The target is an EVE domain-containing protein from Candidatus Nitrosarchaeum limnium: MLAKNFWIFVIKNTDDELNRRIKKKEWPVYSYTVNRKKIQPGDKVIFYKAGEGNKVCLGTAETASAIKGEEGGIDYTVELGNVSIWKKSVMIKPLISKLEFIGNKEQWGLSMQGGVIHISEKDYGTIYAESK

The starting antibody Fv, with heavy (HC) and light (LC) chains each numbered sequentially: VH: QVQLVQSGAEVKKPGASVKVSCKASGYNIDHDYMHWVRQAPGQGLEWIGKIFPKNGTTHFNQKFEDRATLTVDRSTSTVYMELSSLRSEDTAVYYCAKIEVEGGSYWGQGTTVTVSS VL: DIQMTQSPSSLSASVGDRVTITCRTSGNVYDYLAWYQQKPGKAPKLLIYNADTLEDAVPSRFSGSGSGTDYTLTISSLQPEDFATYYCQHSFTPLWTFGGGTKVEIK

Folding the sequences together gives this model.
């Protein structure tokens, strides 16, 4: 049985950039991104839009590759399949007390730094339940 | 507009291999998975595996992992499923399918593979 | 892998009956569950995706419900053209699974 990882992929850019990534079915991952090498094909992804006036989860995907790019390079990508954008986005702030990956509940924004966040299946389920 | 056209029926002996093709048109095959599903006479649907055509990544039902191979020729928009070491219980109709998780399901016409001595 | 247990394996019902088919999964599939109808000699036809969303052009007498590990397909008033075999299928993990099927006979 394959062990499946769960991720939050964070975007701080414009809606145009988000739409571009969704249309191309790929996600940039940079060489400085923590956990980038743990991404495997078949992992589950939640998309999160950061920044003032946003701070919402938007949908899901399945990774269709590990990171792709030249070793020692700066820019990598992960290919995405099964992309689903929710009708209703999910604010993360009301969920903070239930989310394991957020260690500091008072400064929860610290847990949302970085482009790729490794989370548990339980945390995936907590966020998913609010998209219904 | 999405069409999946499969190769014709095959008759094989036990121990042989079969390779079924699935030509896609009406969309860019790089955009999502292609699935393979089979159905033995009088039996249910059995998922074999999937391929991501852009990069060749595959996932298989454990039952088929040692005998099934999925490949793609992106220049002809054609996906292939090969099953080796055929047995009589491999007699089935084999389908390719483009199945979208947000609705939309497009199936090939099916390819009958008969394995008999 | 996630196992899919579909029940009943077959049933017989009259036109106008309410028919209920269940699908139980061995692990949570987070509503990544679809229902298909298949008639003899034909490829499967998608009825329901995301557990409860009706595919375009599918009659409103079909509905899906459930969550977690328990899902249901309901036909509110069975019609003669609904004679078919029905399958559930999950797409949550990269390894997909179909249920064993439910043959619905009109009588």
């Amino acid at each position: 049985m394959l062990a499946k990882n769960f991720w939050i992929f964070v975007i701080k850019n414009t809606d145009d950039e988000l739409n571009r990534r969704i249309k191309k079915k790929e996600w940039p991952v940079y060489s400085y991104t923590v956990n980038r090498k743990k991404i495997q094909p078949g992992d589950k992804v939640i998309f999160y839009k950061a920044g003032e006036g946003n701070k919402v989860c938007l949908g899901t995907a399945e990774t269709a590759s590990a990171i792709k790019g030249e070793e020692g390079g700066i820019d990598y990508t992960v290919e995405l399949g099964n992309v689903s954008i929710w009708k209703k986005s999910v604010m993360i702030k009301p969920l903070i007390s239930k989310l394991e990956f957020i260690g500091n509940k008072e400064q929860w924004g610290l847990s949302m730094q970085g482009g790729v966040i490794h989370i548990s299946e339980k945390d995936y389920g907590t966020i998913y339940a609010e998209s219904k | 507009q999405v069409q999946l056209v499969q190769s014709g029926a095959e008759v094989k002996k036990p121990g042989a291999s079969v390779k079924v093709s699935c030509k896609a048109s009406g969309y860019n095959i790089d955009h999502d998975y292609m699935h393979w599903v089979r159905q033995a006479p009088g039996q249910g649907l059995e998922w074999i595996g999937k391929i991501f055509p852009k990069n060749g990544t595959t996932h298989f039902n454990q039952k088929f992992e040692d005998r099934a191979t999925l490949t793609v020729d992106r220049s002809t928009s054609t996906v292939y499923m090969e099953l080796s070491s055929l047995r009589s219980e491999d007699t089935a109709v084999y389908y390719c399918a483009k199945i979208e998780v947000e609705g939309g399901s497009y199936w090939g016409q099916g390819t009958t593979v008969t394995v008999s001595s | 892998d996630i196992q899919m247990t579909q029940s009943p394996s077959s049933l017989s019902a009259s036109v106008g009956d309410r028919v209920t088919i269940t699908c139980r999964t061995s692990g949570n599939v987070y509503d990544y569950l679809a229902w298909y109808q298949q008639k003899p000699g034909k490829a499967p036809k998608l009825l329901i995706y995301n557990a409860d969303t009706l595919e375009d052009a599918v009659p409103s007498r079909f509905s899906g419900s459930g969550s977690g590990t328990d899902y249901t397909l309901t036909i509110s008033s069975l019609q003669p053209e609904d004679f078919a075999t029905y399958y559930c299928q999950h797409s949550f993990t990269p390894l997909w699974t179909f249920g064993g099927g439910t043959k619905v006979e009109i009588k």

All structures and binding outcomes here were predicted by computer, not measured.

## HC Asn55Asp

In CDR-H2, HC Asn55 hydrogen-bonded to target Glu79 and the backbone of target Ala64. Replacing it with aspartate was predicted to destabilize the complex severely. The mutant had no reliable binding pose, probably because the new carboxylate repelled Glu79 and could not donate hydrogen bonds.

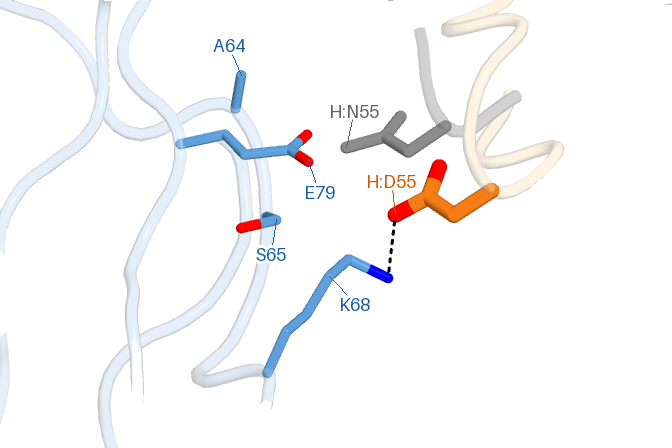
HC Asn55Asp, with the old side chain gray, the new one orange, and target Ala64, Ser65, Lys68 and Glu79 blue. These views use one predicted model apiece and draw its polar contacts as dashes; the text follows the consensus of the predictions, so the two can differ.

## HC Val101Tyr

HC Val101, in CDR-H3, rested against target Asn82. Bearing tyrosine there, the binder was predicted to bind less strongly. The ring still met Asn82, while contacts elsewhere shifted in both directions, leaving no clear explanation for the loss.

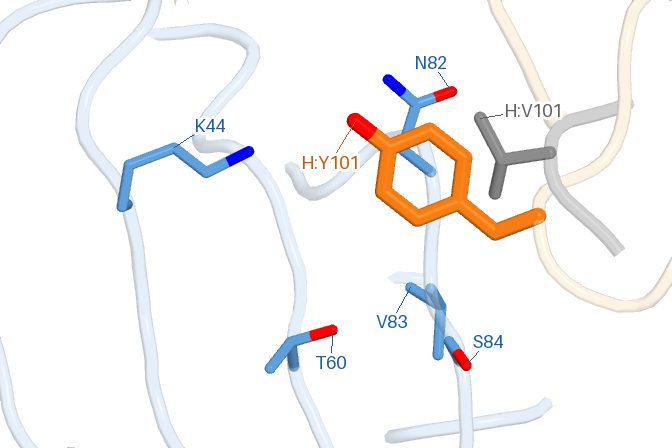
HC Val101Tyr with target Asn82, Val83 and Ser84.

## HC Asn55His + LC Tyr32Asp

HC Asn55 bridged target Ala64 and Glu79, and LC Tyr32, in CDR-L1, hydrogen-bonded to target Thr60. When histidine and aspartate took their places, predicted affinity held. HC His55 lost the Ala64 bond but kept Glu79 and reached target Lys68. LC Asp32 formed a salt bridge with target Lys44 and a hydrogen bond with target Tyr128. Gains and losses may have cancelled.

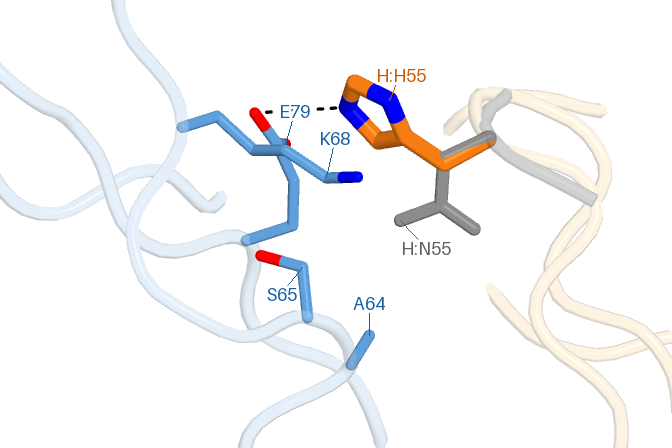
HC Asn55His with target Ala64, Lys68 and Glu79.

## HC Thr57Tyr

HC Thr57, in CDR-H2, lay against target Pro41 and bonded to the target's Ala64 backbone. Tyrosine left the modelled complex about as stable as before. It kept the Pro41 contact, while HC His59 lost its own. The backbone bond disappeared too, suggesting that it was dispensable or that the ring compensated.

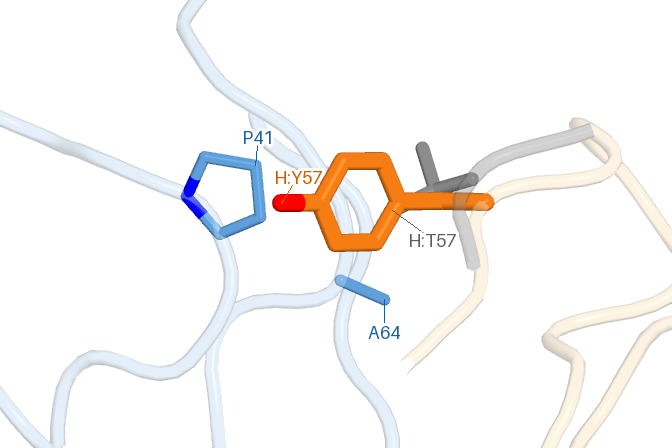
HC Thr57Tyr beside target Pro41 and Ala64.

## HC Tyr33Phe + HC Asn55Asp

HC Tyr33, in CDR-H1, covered target Glu62, Gly81 and Asn82 and hydrogen-bonded to Glu62, while HC Asn55 held target Ala64 and Glu79. With both replacements, the binder was predicted to bind far less strongly. No dependable pose emerged. HC Asp55 had done that alone, so this mutant said little about the phenylalanine.

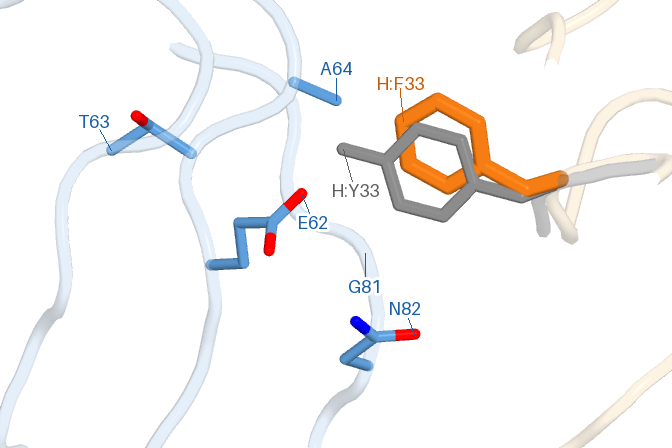
HC Tyr33Phe overlaid on the parent pose, with target Glu62, Gly81 and Asn82.

## HC His31Ser + LC Ser91Lys

HC His31, in CDR-H1, grazed target Lys25, and LC Ser91, in CDR-L3, had no consistent partner. When serine and lysine went in, predicted affinity stayed about level. HC Ser31 bonded to Lys25 through its backbone, and LC Lys91 only brushed target Lys44. Both positions seemed peripheral.

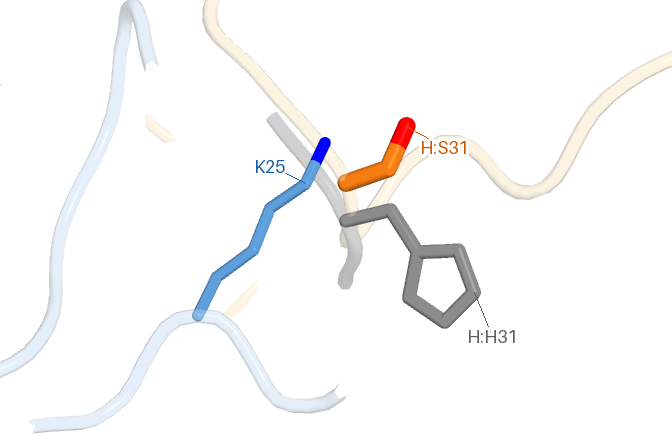
HC His31Ser beside target Lys25.

## HC Phe52Ile

HC Phe52, in CDR-H2, sat against target Ala64 and Leu80. Isoleucine was predicted to destabilize the complex greatly, and the mutant could not be placed with confidence. Hydrophobicity alone was apparently insufficient: a shorter, branched side chain probably could not cover the same surface as the flat ring.

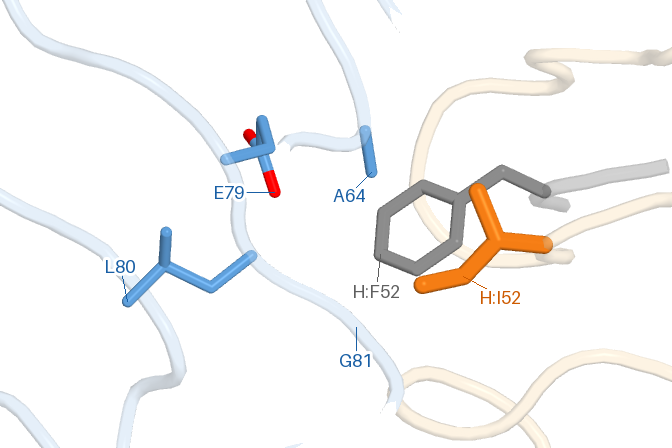
HC Phe52Ile with target Ala64, Glu79, Leu80 and Gly81.

## HC Asn55Ser

This replacement removed the HC Asn55 amide that linked target Ala64 and Glu79. Bearing serine, the binder was predicted to bind more strongly. HC Ser55 kept the Ala64 backbone bond, gave up Glu79 and settled against target Ser65, while HC Thr57 gained packing against Ala64. The small hydroxyl may have let the loop fit more closely. This mutant became the parent sequence.

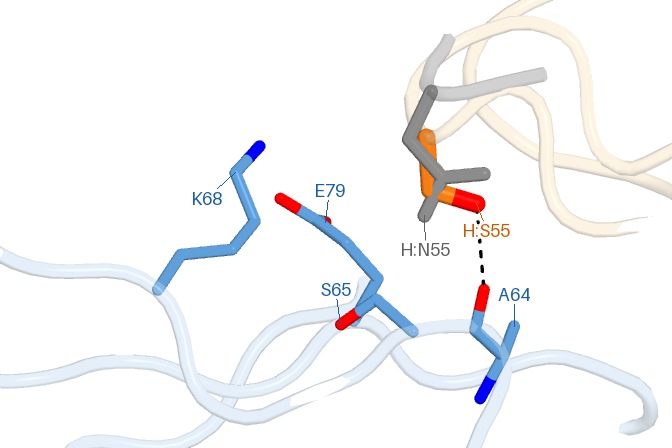
HC Asn55Ser with target Ala64, Ser65 and Glu79.

## HC His31Ser

In the new parent sequence, HC His31 leaned on target Lys25. When serine was put there, predicted affinity held. Its backbone again bonded to Lys25, so the imidazole seemed unnecessary. Elsewhere, hydrogen bonds to target Asn82 and Glu79 appeared, and HC Lys54 lost its salt bridge to Glu79.

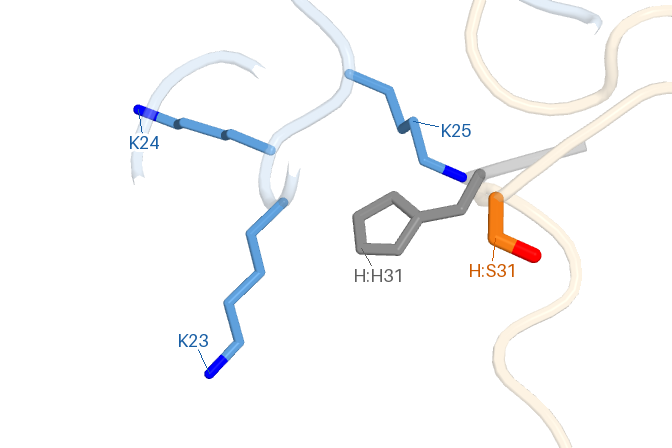
HC His31Ser near target Lys23, Lys24 and Lys25.

## HC Asp32Glu + HC Lys54Val

HC Asp32, in CDR-H1, had no persistent contact in this parent, whereas HC Lys54, in CDR-H2, paired with target Glu26 and Glu79. The two replacements left predicted stability essentially unchanged. The longer HC Glu32 reached target Lys25, and HC Val54 still lay against Glu79. The new salt bridge to Lys25 may have offset those lost.

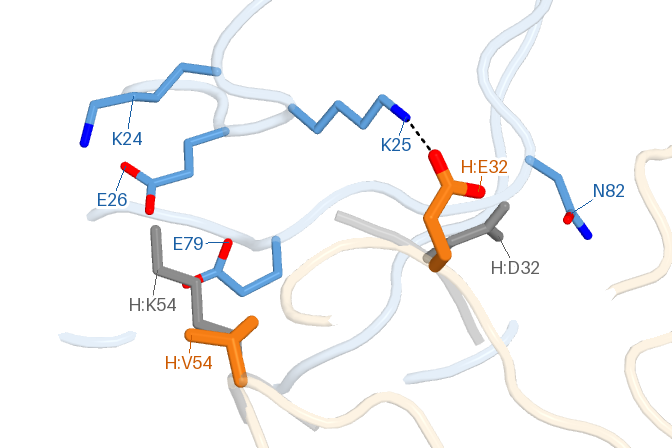
HC Asp32Glu + HC Lys54Val with target Lys25, Glu26 and Glu79.

## HC Tyr33Phe + LC Trp96Tyr

HC Tyr33 bonded to target Glu62 and lay across it and target Ala64, Gly81 and Asn82. LC Trp96, in CDR-L3, scarcely reached Asn82. Carrying both replacements, the binder was predicted to bind more strongly. HC Phe33 preserved the packing without the hydroxyl, and LC Tyr96 hydrogen-bonded to Asn82. That bond plausibly helped, although neither replacement was tested alone. Both joined HC Ser55 in the parent sequence.

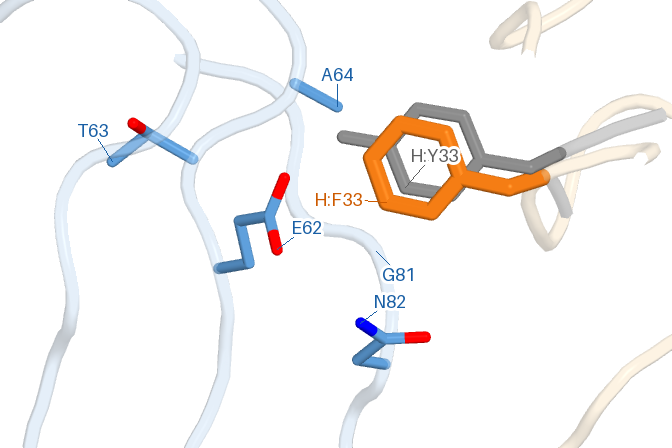
HC Tyr33Phe with target Glu62, Ala64, Gly81 and Asn82.

## HC Phe33Arg

HC Phe33 spanned target Glu62, Ala64, Gly81 and Asn82. When arginine replaced it, predicted affinity fell sharply, and no credible pose remained. Despite the nearby Glu62, this patch seemed to prefer a ring to a flexible cation, perhaps because HC Lys50 already paired with that carboxylate.

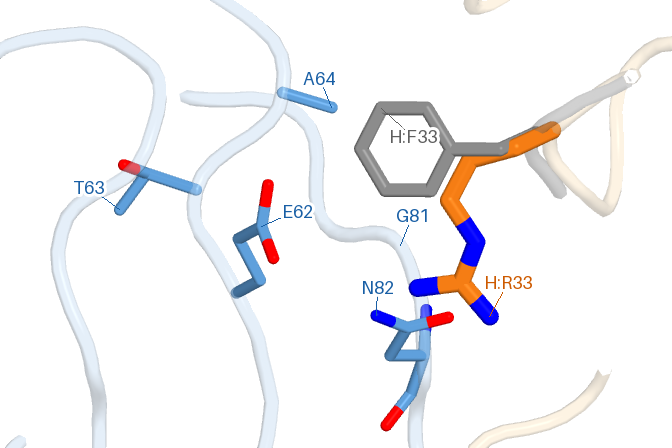
HC Phe33Arg overlaid on the parent pose, with target Glu62, Ala64, Gly81 and Asn82.

## HC Phe33Leu + HC Val101Thr

HC Phe33 covered that same patch, sharing target Asn82 with HC Val101. Leucine and threonine together were predicted to destabilize the complex severely, and the binding mode became uncertain. Losing the aromatic face would fit the arginine result, but the added polarity at HC 101 could also have contributed.

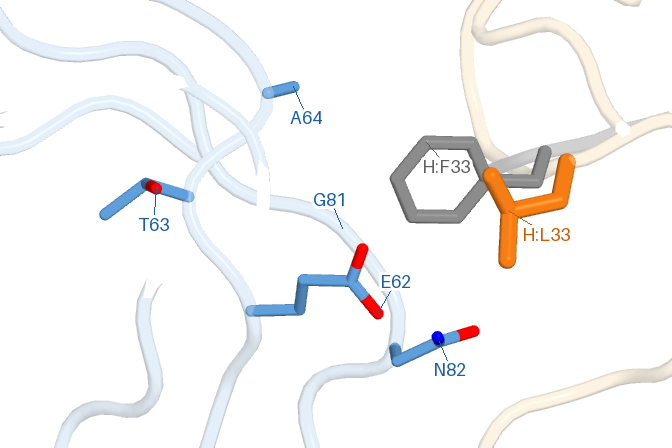
HC Phe33Leu with target Glu62, Ala64, Gly81 and Asn82.

## HC His31Phe + HC Ser55Tyr

HC His31 touched target Lys25, and HC Ser55 bonded to target Ala64 and Glu79. Bearing both aromatic replacements, the binder was predicted to bind much less strongly. HC Phe31 hardly met Lys25, while HC Tyr55 abandoned serine's bonds for contacts with target Ser65 and Lys68. Tyrosine's bulk may have hurt, but histidine had been tolerated there in another pairing without the Ala64 bond, and HC Phe31 could have shared the blame.

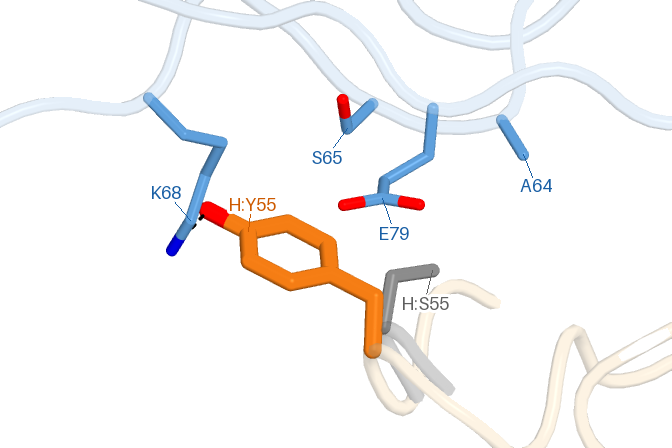
HC Ser55Tyr with target Ala64, Ser65, Lys68 and Glu79.

## HC Thr57His + LC Phe92Glu

HC Thr57 contacted target Pro41 and Ala64, and LC Phe92, in CDR-L3, nestled among target Phe6, Lys44 and Tyr124. When histidine and glutamate went in, predicted affinity dropped steeply. HC His57 traded Ala64 for target Ser65, and LC Glu92 exchanged the ring's contacts for a salt bridge to target Lys4. Since HC 57 had tolerated tyrosine, the lost LC ring was the likelier cause, though it was not isolated.

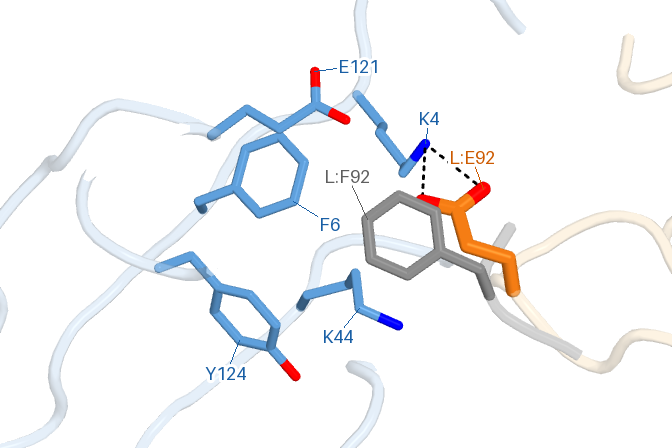
LC Phe92Glu with target Lys4, Phe6, Lys44 and Tyr124.

## What the predictions favored

The best design was HC Tyr33Phe + HC Asn55Ser + LC Trp96Tyr, with a confidently modelled interface and far better predicted binding than the start: VH: QVQLVQSGAEVKKPGASVKVSCKASGYNIDHDFMHWVRQAPGQGLEWIGKIFPKSGTTHFNQKFEDRATLTVDRSTSTVYMELSSLRSEDTAVYYCAKIEVEGGSYWGQGTTVTVSS VL: DIQMTQSPSSLSASVGDRVTITCRTSGNVYDYLAWYQQKPGKAPKLLIYNADTLEDAVPSRFSGSGSGTDYTLTISSLQPEDFATYYCQHSFTPLYTFGGGTKVEIK

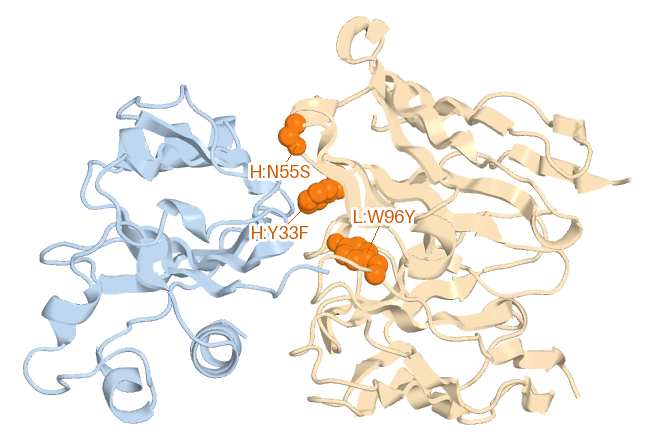
The whole final complex, with the target pale blue, the binder pale orange and the replaced side chains as orange spheres.

The predictions favored aromatic rings at HC 33 and HC 52, covering the target surface around Glu62, Ala64 and Leu80 to Asn82, and probably another at LC 92 against target Phe6, Lys44 and Tyr124. At HC 55 they preferred serine, small, neutral and able to bond to the target's Ala64 backbone. Around target Asn82, they favored valine over tyrosine at HC 101, and a hydrogen-bonding tyrosine at LC 96 in combination with HC Phe33.

There was latitude for serine at HC 31 and tyrosine at HC 57, and no mutant whose new side chain made a salt bridge improved predicted binding. The clearest things to avoid were aspartate at HC 55 beside target Glu79, and swapping the interface rings for charged or aliphatic side chains.